Design review of a minibinder against THO complex subunit 1

Target, THO complex subunit 1 from Amniota: MTGEQIESFAIRLGEQWKALAPYLEMKDSDIRQIELDSEDMKMRAKQLLVAWQDQEGAHATPENLITALNKAGLSDLAESLTNDTDSSS

Starting binder: SERERKIRRAILIIENMILALGRMLRKIAAIIENSKDEGERKFYQEKFATATKDIKYLNFLKKELQEELN

Here is the predicted structure of the unmutated complex.
């Protein structure tokens, strides 16, 4: 995912970042560190997405994020991300 | 206002610094986890603590600047 995609989606993810984190294979220690680093939910979501991107490299694709979102029960956010990846802009 | 724009820019810079430090912390944690040398682990544990303090200070500065906008 691009930096712009991460920035845009982090705002929408917001407070739901902690629900998503286990499905991105984040350790409990990673989640705790993200909480300690900021109280701002946008920043926490951003750090989560950047950590996932650093961990997965080329596998940090929108398709894989959509799969994780659906597993986390965040299907509305998964549909939102699907719509954003359309090239209709 | 010009003052508000400068404050908002400073907040963005601070946020980017926090993000960069977070990425560095994860790299340091991986080095500590994988190291077989006790001296190396202690050295990077100290770097981890320093970066953590920097993040806390940056969060404090961000809070102060946000209050200036209100």

The structures and outcomes described here were computed from a structural model and have not been verified by measurement.

Mutant 1. The binder mutation L25→D seemed to leave predicted affinity about where it was, and the starting design was kept. L25, on helix 1, had only grazed target Q33 and D37, and the aspartate made no lasting contact, so there was probably little to lose.

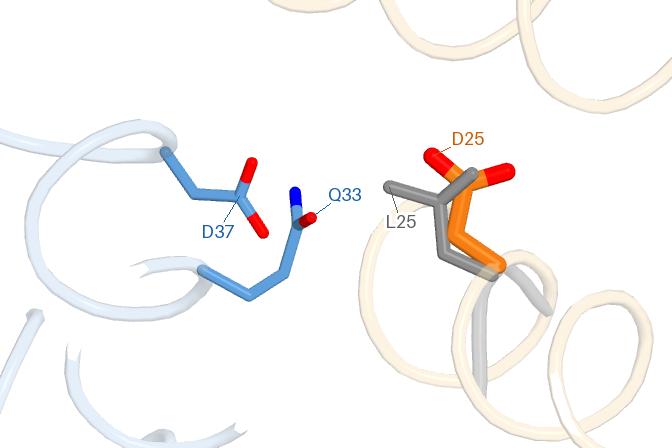
L25→D, with the old side chain in gray, the new one in orange and target Q33 and D37 in blue. In every panel, a dashed line is a polar contact in that particular model; the text follows the consensus of the predictions, so the two can differ.

Mutant 2. In the N16→Q mutant, modelled recognition of the target was about equal to that of the starting design, which stayed in place. N16, on helix 1, had brushed target K46, and the longer glutamine found no steady partner.

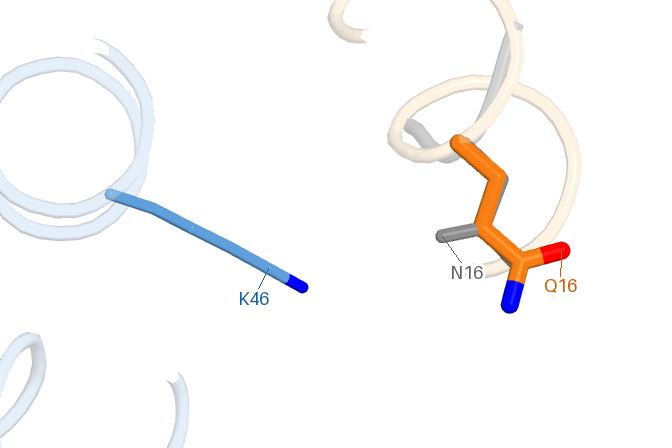
N16→Q beside target K46.

Mutant 3. Benchmarked against the starting design, R26→A + K63→V ranked far lower for predicted binding. R26, on helix 1, had rested against target A51 and formed a salt bridge with target D54, while K63, on helix 2, had paired with target E39. The mutant could not be placed reliably on the target. Removing positive charges that faced acidic residues was a plausible cause, though the mutations' separate shares were unknown.

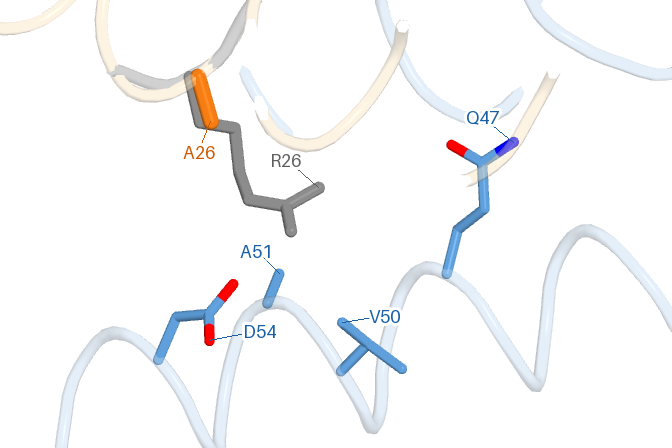
R26→A, laid onto the earlier design's pose, with target Q47, V50, A51 and D54.

Mutant 4. The binder with I18→M + A29→N was a stronger predicted hit and became the best design so far. On helix 1, M18 kept the isoleucine's contact with target M43 and added a backbone hydrogen bond to target Q47. N29 lightly touched target K27, S29 and D30, where alanine had had no steady partner. Binder N59 also moved its hydrogen bond from the backbone of target D37 to target E39. Either the flexible methionine or the polar asparagine could have improved the fit.

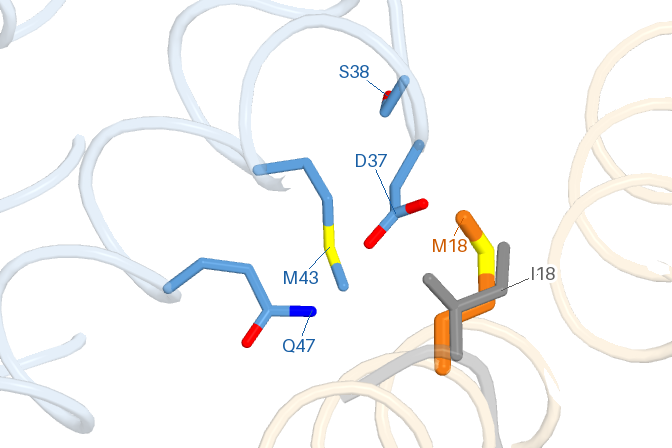
I18→M with target D37, S38, M43 and Q47.

Mutant 5. After G22→T, the binder was predicted to bind far more loosely than the best design so far. G22, on helix 1, had just reached target Q47, and with threonine there was no dependable bound arrangement. The helix probably passed too close to the target here to admit a branched side chain.

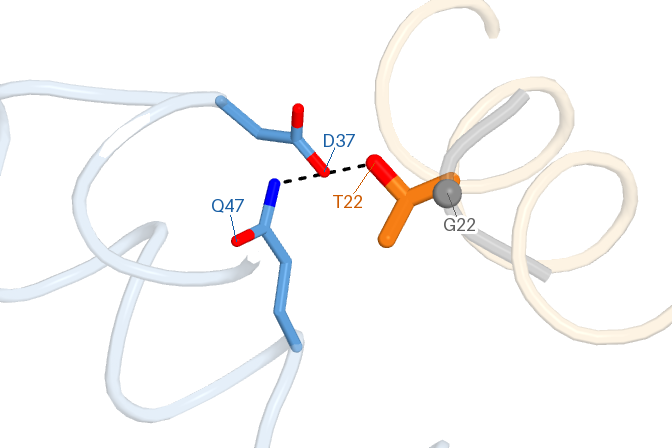
G22→T with target D37 and Q47.

Mutant 6. K56→Q + K62→F appeared to raise predicted affinity over the best design so far, and both helix 2 mutations were carried forward. K56 had skimmed target L36, whereas Q56 hydrogen-bonded to its backbone. F62 lay against target D40, replacing the lysine's salt bridge. Binder E15 lost its salt bridge with target K42 but also escaped the like charge of target D40. The new contacts and reduced repulsion may have outweighed the lost ion pairs, but neither mutation could be credited alone.

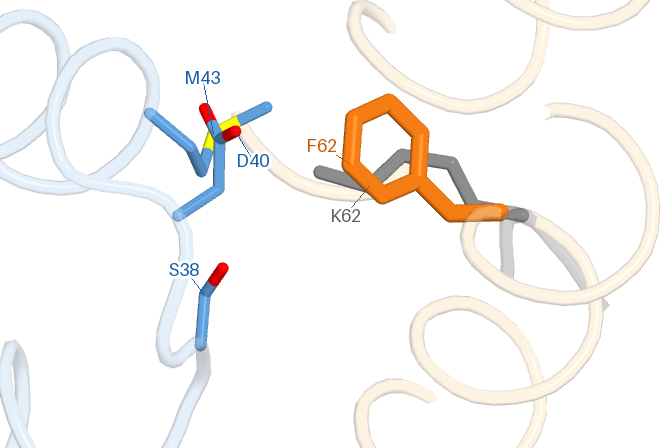
K62→F with target S38, D40 and M43.

Mutant 7. In the I55→K mutant, computed recognition of the target was far poorer than in the best design so far. I55, on helix 2, had packed against target D37, and the lysine version had no trustworthy pose. Although lysine might seem a natural partner for aspartate, this site apparently needed the compact, nonpolar shape of isoleucine more than an opposite charge.

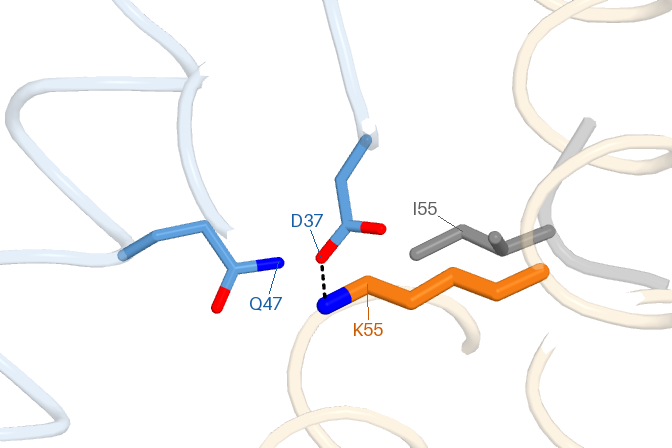
I55→K with target D37 and Q47.

Mutant 8. Set against the best design so far, R26→F + E33→W ranked far lower for predicted binding. Binder R26 had lain against target D30 and A51 and hydrogen-bonded to target Q47. Binder E33, on helix 1, had made a salt bridge with target K27 and a hydrogen bond to target S29. No convincing complex emerged, perhaps because the bulky aromatic rings could not reproduce these polar links.

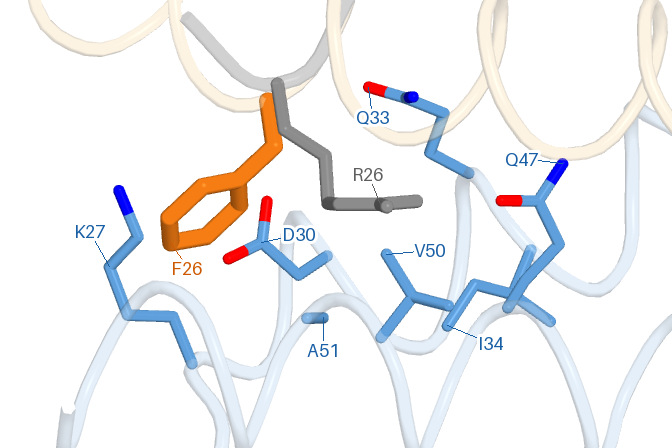
R26→F, laid onto the earlier design's pose, with target residues including D30, Q47 and A51.

Mutant 9. The binder with L19→E + E33→D was a far weaker predicted hit than the best design so far. L19, on helix 1, had nestled among target M43, K46 and Q47, and binder E33 had reached target K27 and S29. The mutant's placement was uncertain. Burying a carboxylate where leucine had packed was probably costly, and the shorter aspartate may have added to the loss.

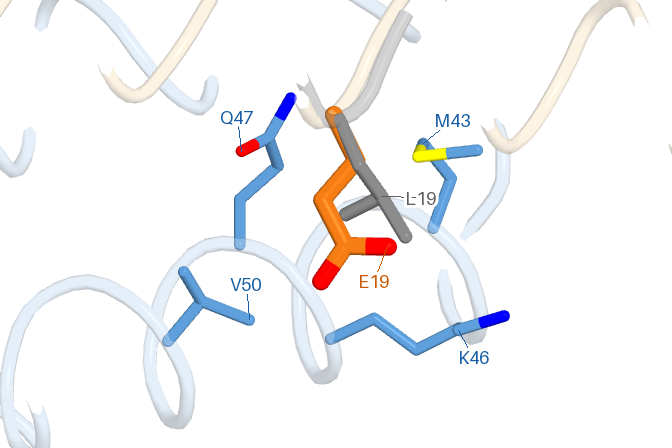
L19→E, laid onto the earlier design's pose, with target M43, K46, Q47 and V50.

Mutant 10. After R23→Q, the binder was expected to bind far more loosely than the best design so far. Glutamine at this helix 1 position still touched target V50 but lost the arginine's salt bridge with target D54. Binder L19 gained contact with target V50, but the hydrogen bond from binder E33 to target S29 disappeared. Target E39 also lost its hydrogen bond with binder N59 and its packing with binder K63. The salt bridge thus seemed to help seat the whole binder.

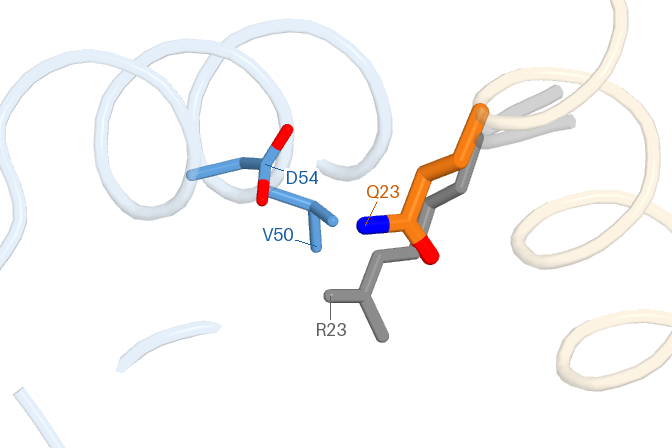
R23→Q with target V50 and D54.

Mutant 11. E15→Q + Q66→N seemed to leave predicted affinity lower than in the best design so far. On helix 1, Q15 rested on target M43 as the glutamate had. On helix 2, N66 gave up the glutamine's faint contact with target D40, and binder N59 lost its hydrogen bond to target E39. These small changes did not clearly explain the decline.

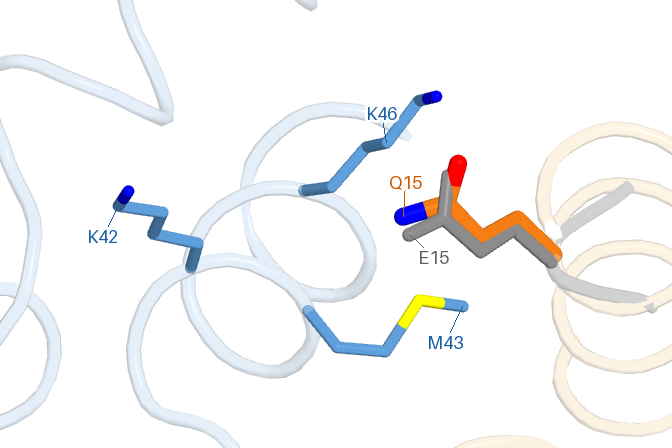
E15→Q with target K42, M43 and K46.

Mutant 12. In the E33→D + F62→V mutant, modelled recognition was poorer than in the best design so far. Binder D33 kept the salt bridge with target K27 but not the hydrogen bond to target S29. Binder V62 lost the phenylalanine's contact with target D40, whose charge again lay close to binder E15. Both replacements may have been too short. Because a pose survived with D33 here, L19→E became the likelier source of trouble in mutant 9.

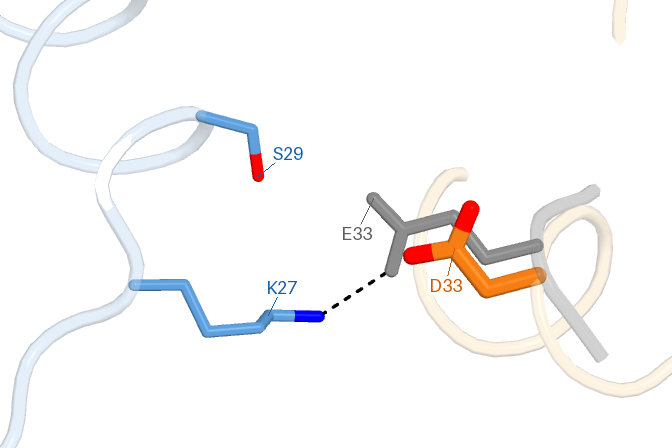
E33→D with target K27 and S29.

Mutant 13. Compared with the best design so far, the reversion N29→A ranked far lower for predicted binding. Binder N29 had made only glancing contact with target S29 and D30, yet restoring alanine left no reliable pose. The contacts did not explain so large an effect, but the result suggested that asparagine had contributed to the gain in mutant 4.

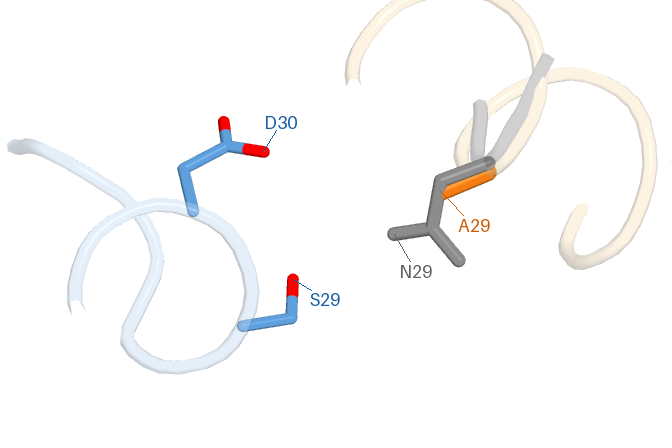
N29→A, laid onto the earlier design's pose, with target S29 and D30.

Mutant 14. The binder with R26→Q was a far weaker computed hit than the best design so far. The arginine had spanned target D30, Q47 and A51, and the glutamine version could not be positioned with confidence. Together with mutants 3 and 8, this implied a need for arginine's length, its charge or both.

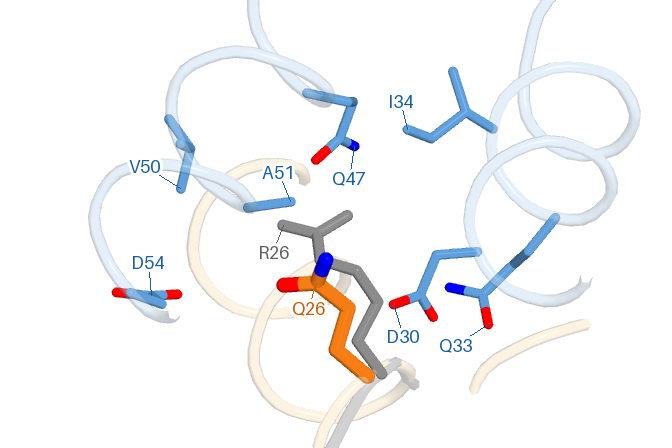
R26→Q, laid onto the earlier design's pose, with target residues including D30, Q47, A51 and D54.

Mutant 15. After F48→H, the binder was predicted to bind tighter, and it became the best design so far. F48, on helix 2, had scarcely met target Q33, whereas histidine hydrogen-bonded to it. Target Q33 also gained packing from binder R26 and a hydrogen bond from binder N29, and binder E15 regained its salt bridge with target K42. A smaller, polar ring probably suited the glutamine's amide and let neighboring side chains close around it.

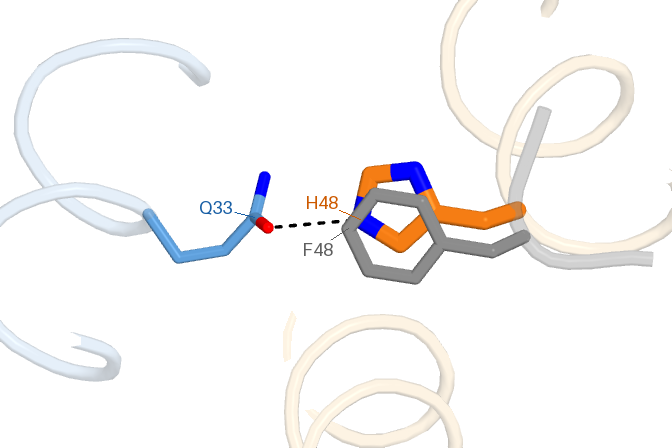
F48→H beside target Q33.

Mutant 16. N29→K + F62→L appeared to lower predicted affinity relative to the best design so far. Binder K29 traded the hydrogen bond to target Q33 for packing and hydrogen bonding with target S29 and a salt bridge with target D30. Binder L62 lost the contact with target D40 and only grazed target M43. Although binder N59 gained a hydrogen bond to the backbone of target E39, binder L25 and R26 stopped packing against target Q33, and R26 against target D30. The new polar links apparently did not repay the lost packing.

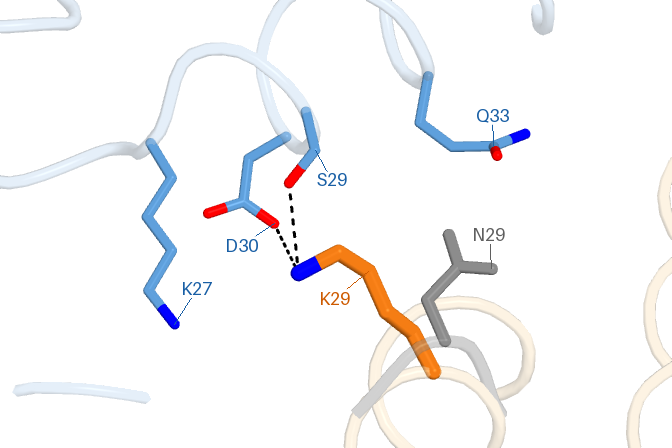
N29→K with target K27, S29, D30 and Q33.

Mutant 17. In the L25→F mutant, predicted recognition was far poorer than in the best design so far. Binder L25 had by then settled against target Q33, and phenylalanine reached target D37 as well. Binder R26 gained a salt bridge with target D54 but left target Q33, binder R23 came off target V50, and binder Q56 lost its hydrogen bond to the backbone of target L36. Since the smaller aspartate had been tolerated in the starting design, the ring's bulk may have displaced the binder.

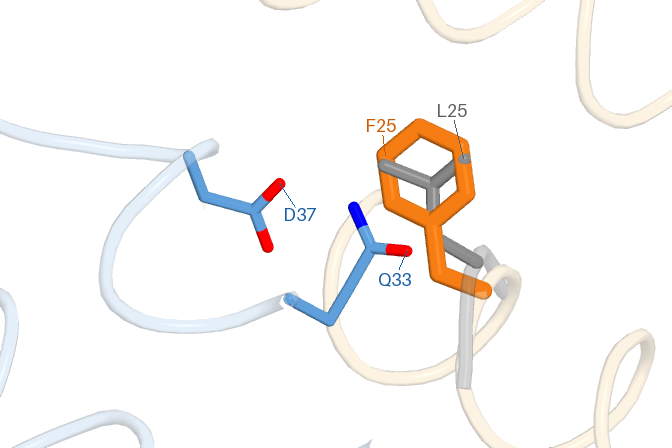
L25→F with target Q33 and D37.

Mutant 18. Benchmarked against the best design so far, E15→Q + N59→T ranked far lower for modelled binding. Binder E15, though near the like charge of target E7, had formed salt bridges with target K42 and K46 and leaned on target M43. Binder N59 had sat against target S38 and hydrogen-bonded to it and to target E39. No dependable pose remained, possibly because glutamine lacked the charge and threonine the reach for these contacts.

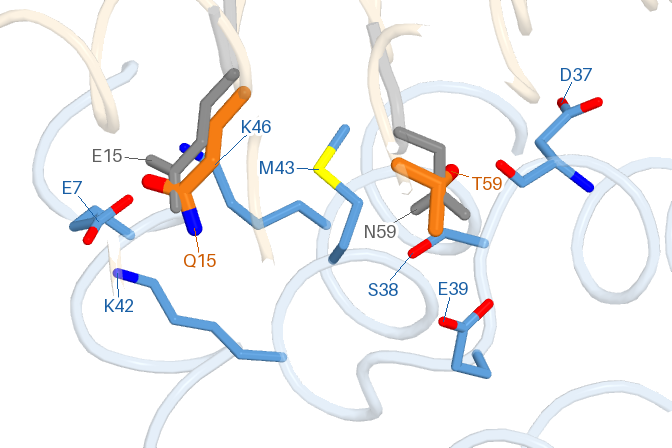
E15→Q + N59→T, laid onto the earlier design's pose, with target residues including S38, E39, K42 and K46.

Mutant 19. After I55→K + K63→R, the binder was expected to bind far more loosely than the best design so far. Binder I55 had rested on target D37, and binder K63 had packed and paired with target E39. The mutant's position on the target was unresolved. Arginine preserved the charge, and I55→K alone had done similar damage in mutant 7, so the new lysine was the likelier cause.

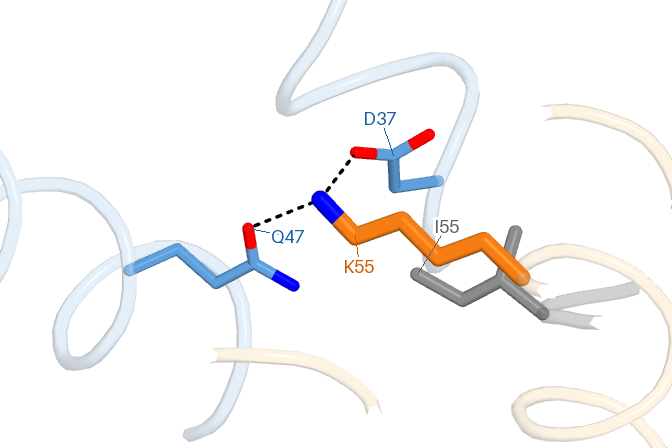
I55→K with target D37 and Q47.

The best design overall was mutant 15, which carried I18→M + A29→N + F48→H + K56→Q + K62→F. It ranked far above the starting design for predicted binding, and its interface was modelled with confidence.

Final binder: SERERKIRRAILIIENMMLALGRMLRKINAIIENSKDEGERKFYQEKHATATKDIQYLNFLFKELQEELN

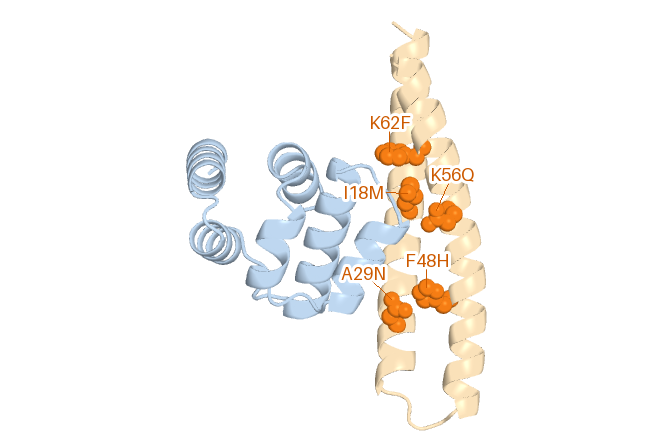
The final complex, with the target in pale blue, the binder in pale orange and side chains that differ from the start as orange spheres.

On binder helix 1, the predictions favored long, positive side chains at R23, which paired with target D54, and R26, which spanned target D30, Q33, Q47 and A51. They favored nonpolar M18 and L19 against the patch formed by target M43, K46 and Q47, with glycine leaving room at binder position 22. Acidic binder residues flanked this stretch, E15 facing target K42 and K46, and E33 facing target K27 and S29. Around target Q33, the preference was for hydrogen-bonding partners of modest size, binder N29 and, from helix 2, H48.

Elsewhere on binder helix 2, the predictions favored nonpolar I55 against target D37, the amides Q56 and N59 along target L36, S38 and E39, aromatic F62 over target D40, and positive K63 beside target E39. The preferences at binder positions 15, 18, 19, 33, 56, 59, 62 and 63 were less certain, because these were only ever mutated in pairs.

The binder changes that the predictions most clearly disfavored were glutamine in place of either interface arginine, added bulk at 22 or 25, alanine at 29 and lysine at 55. Although much of this target surface was acidic, the favored binder met it with close packing and hydrogen bonds as well as positive charge.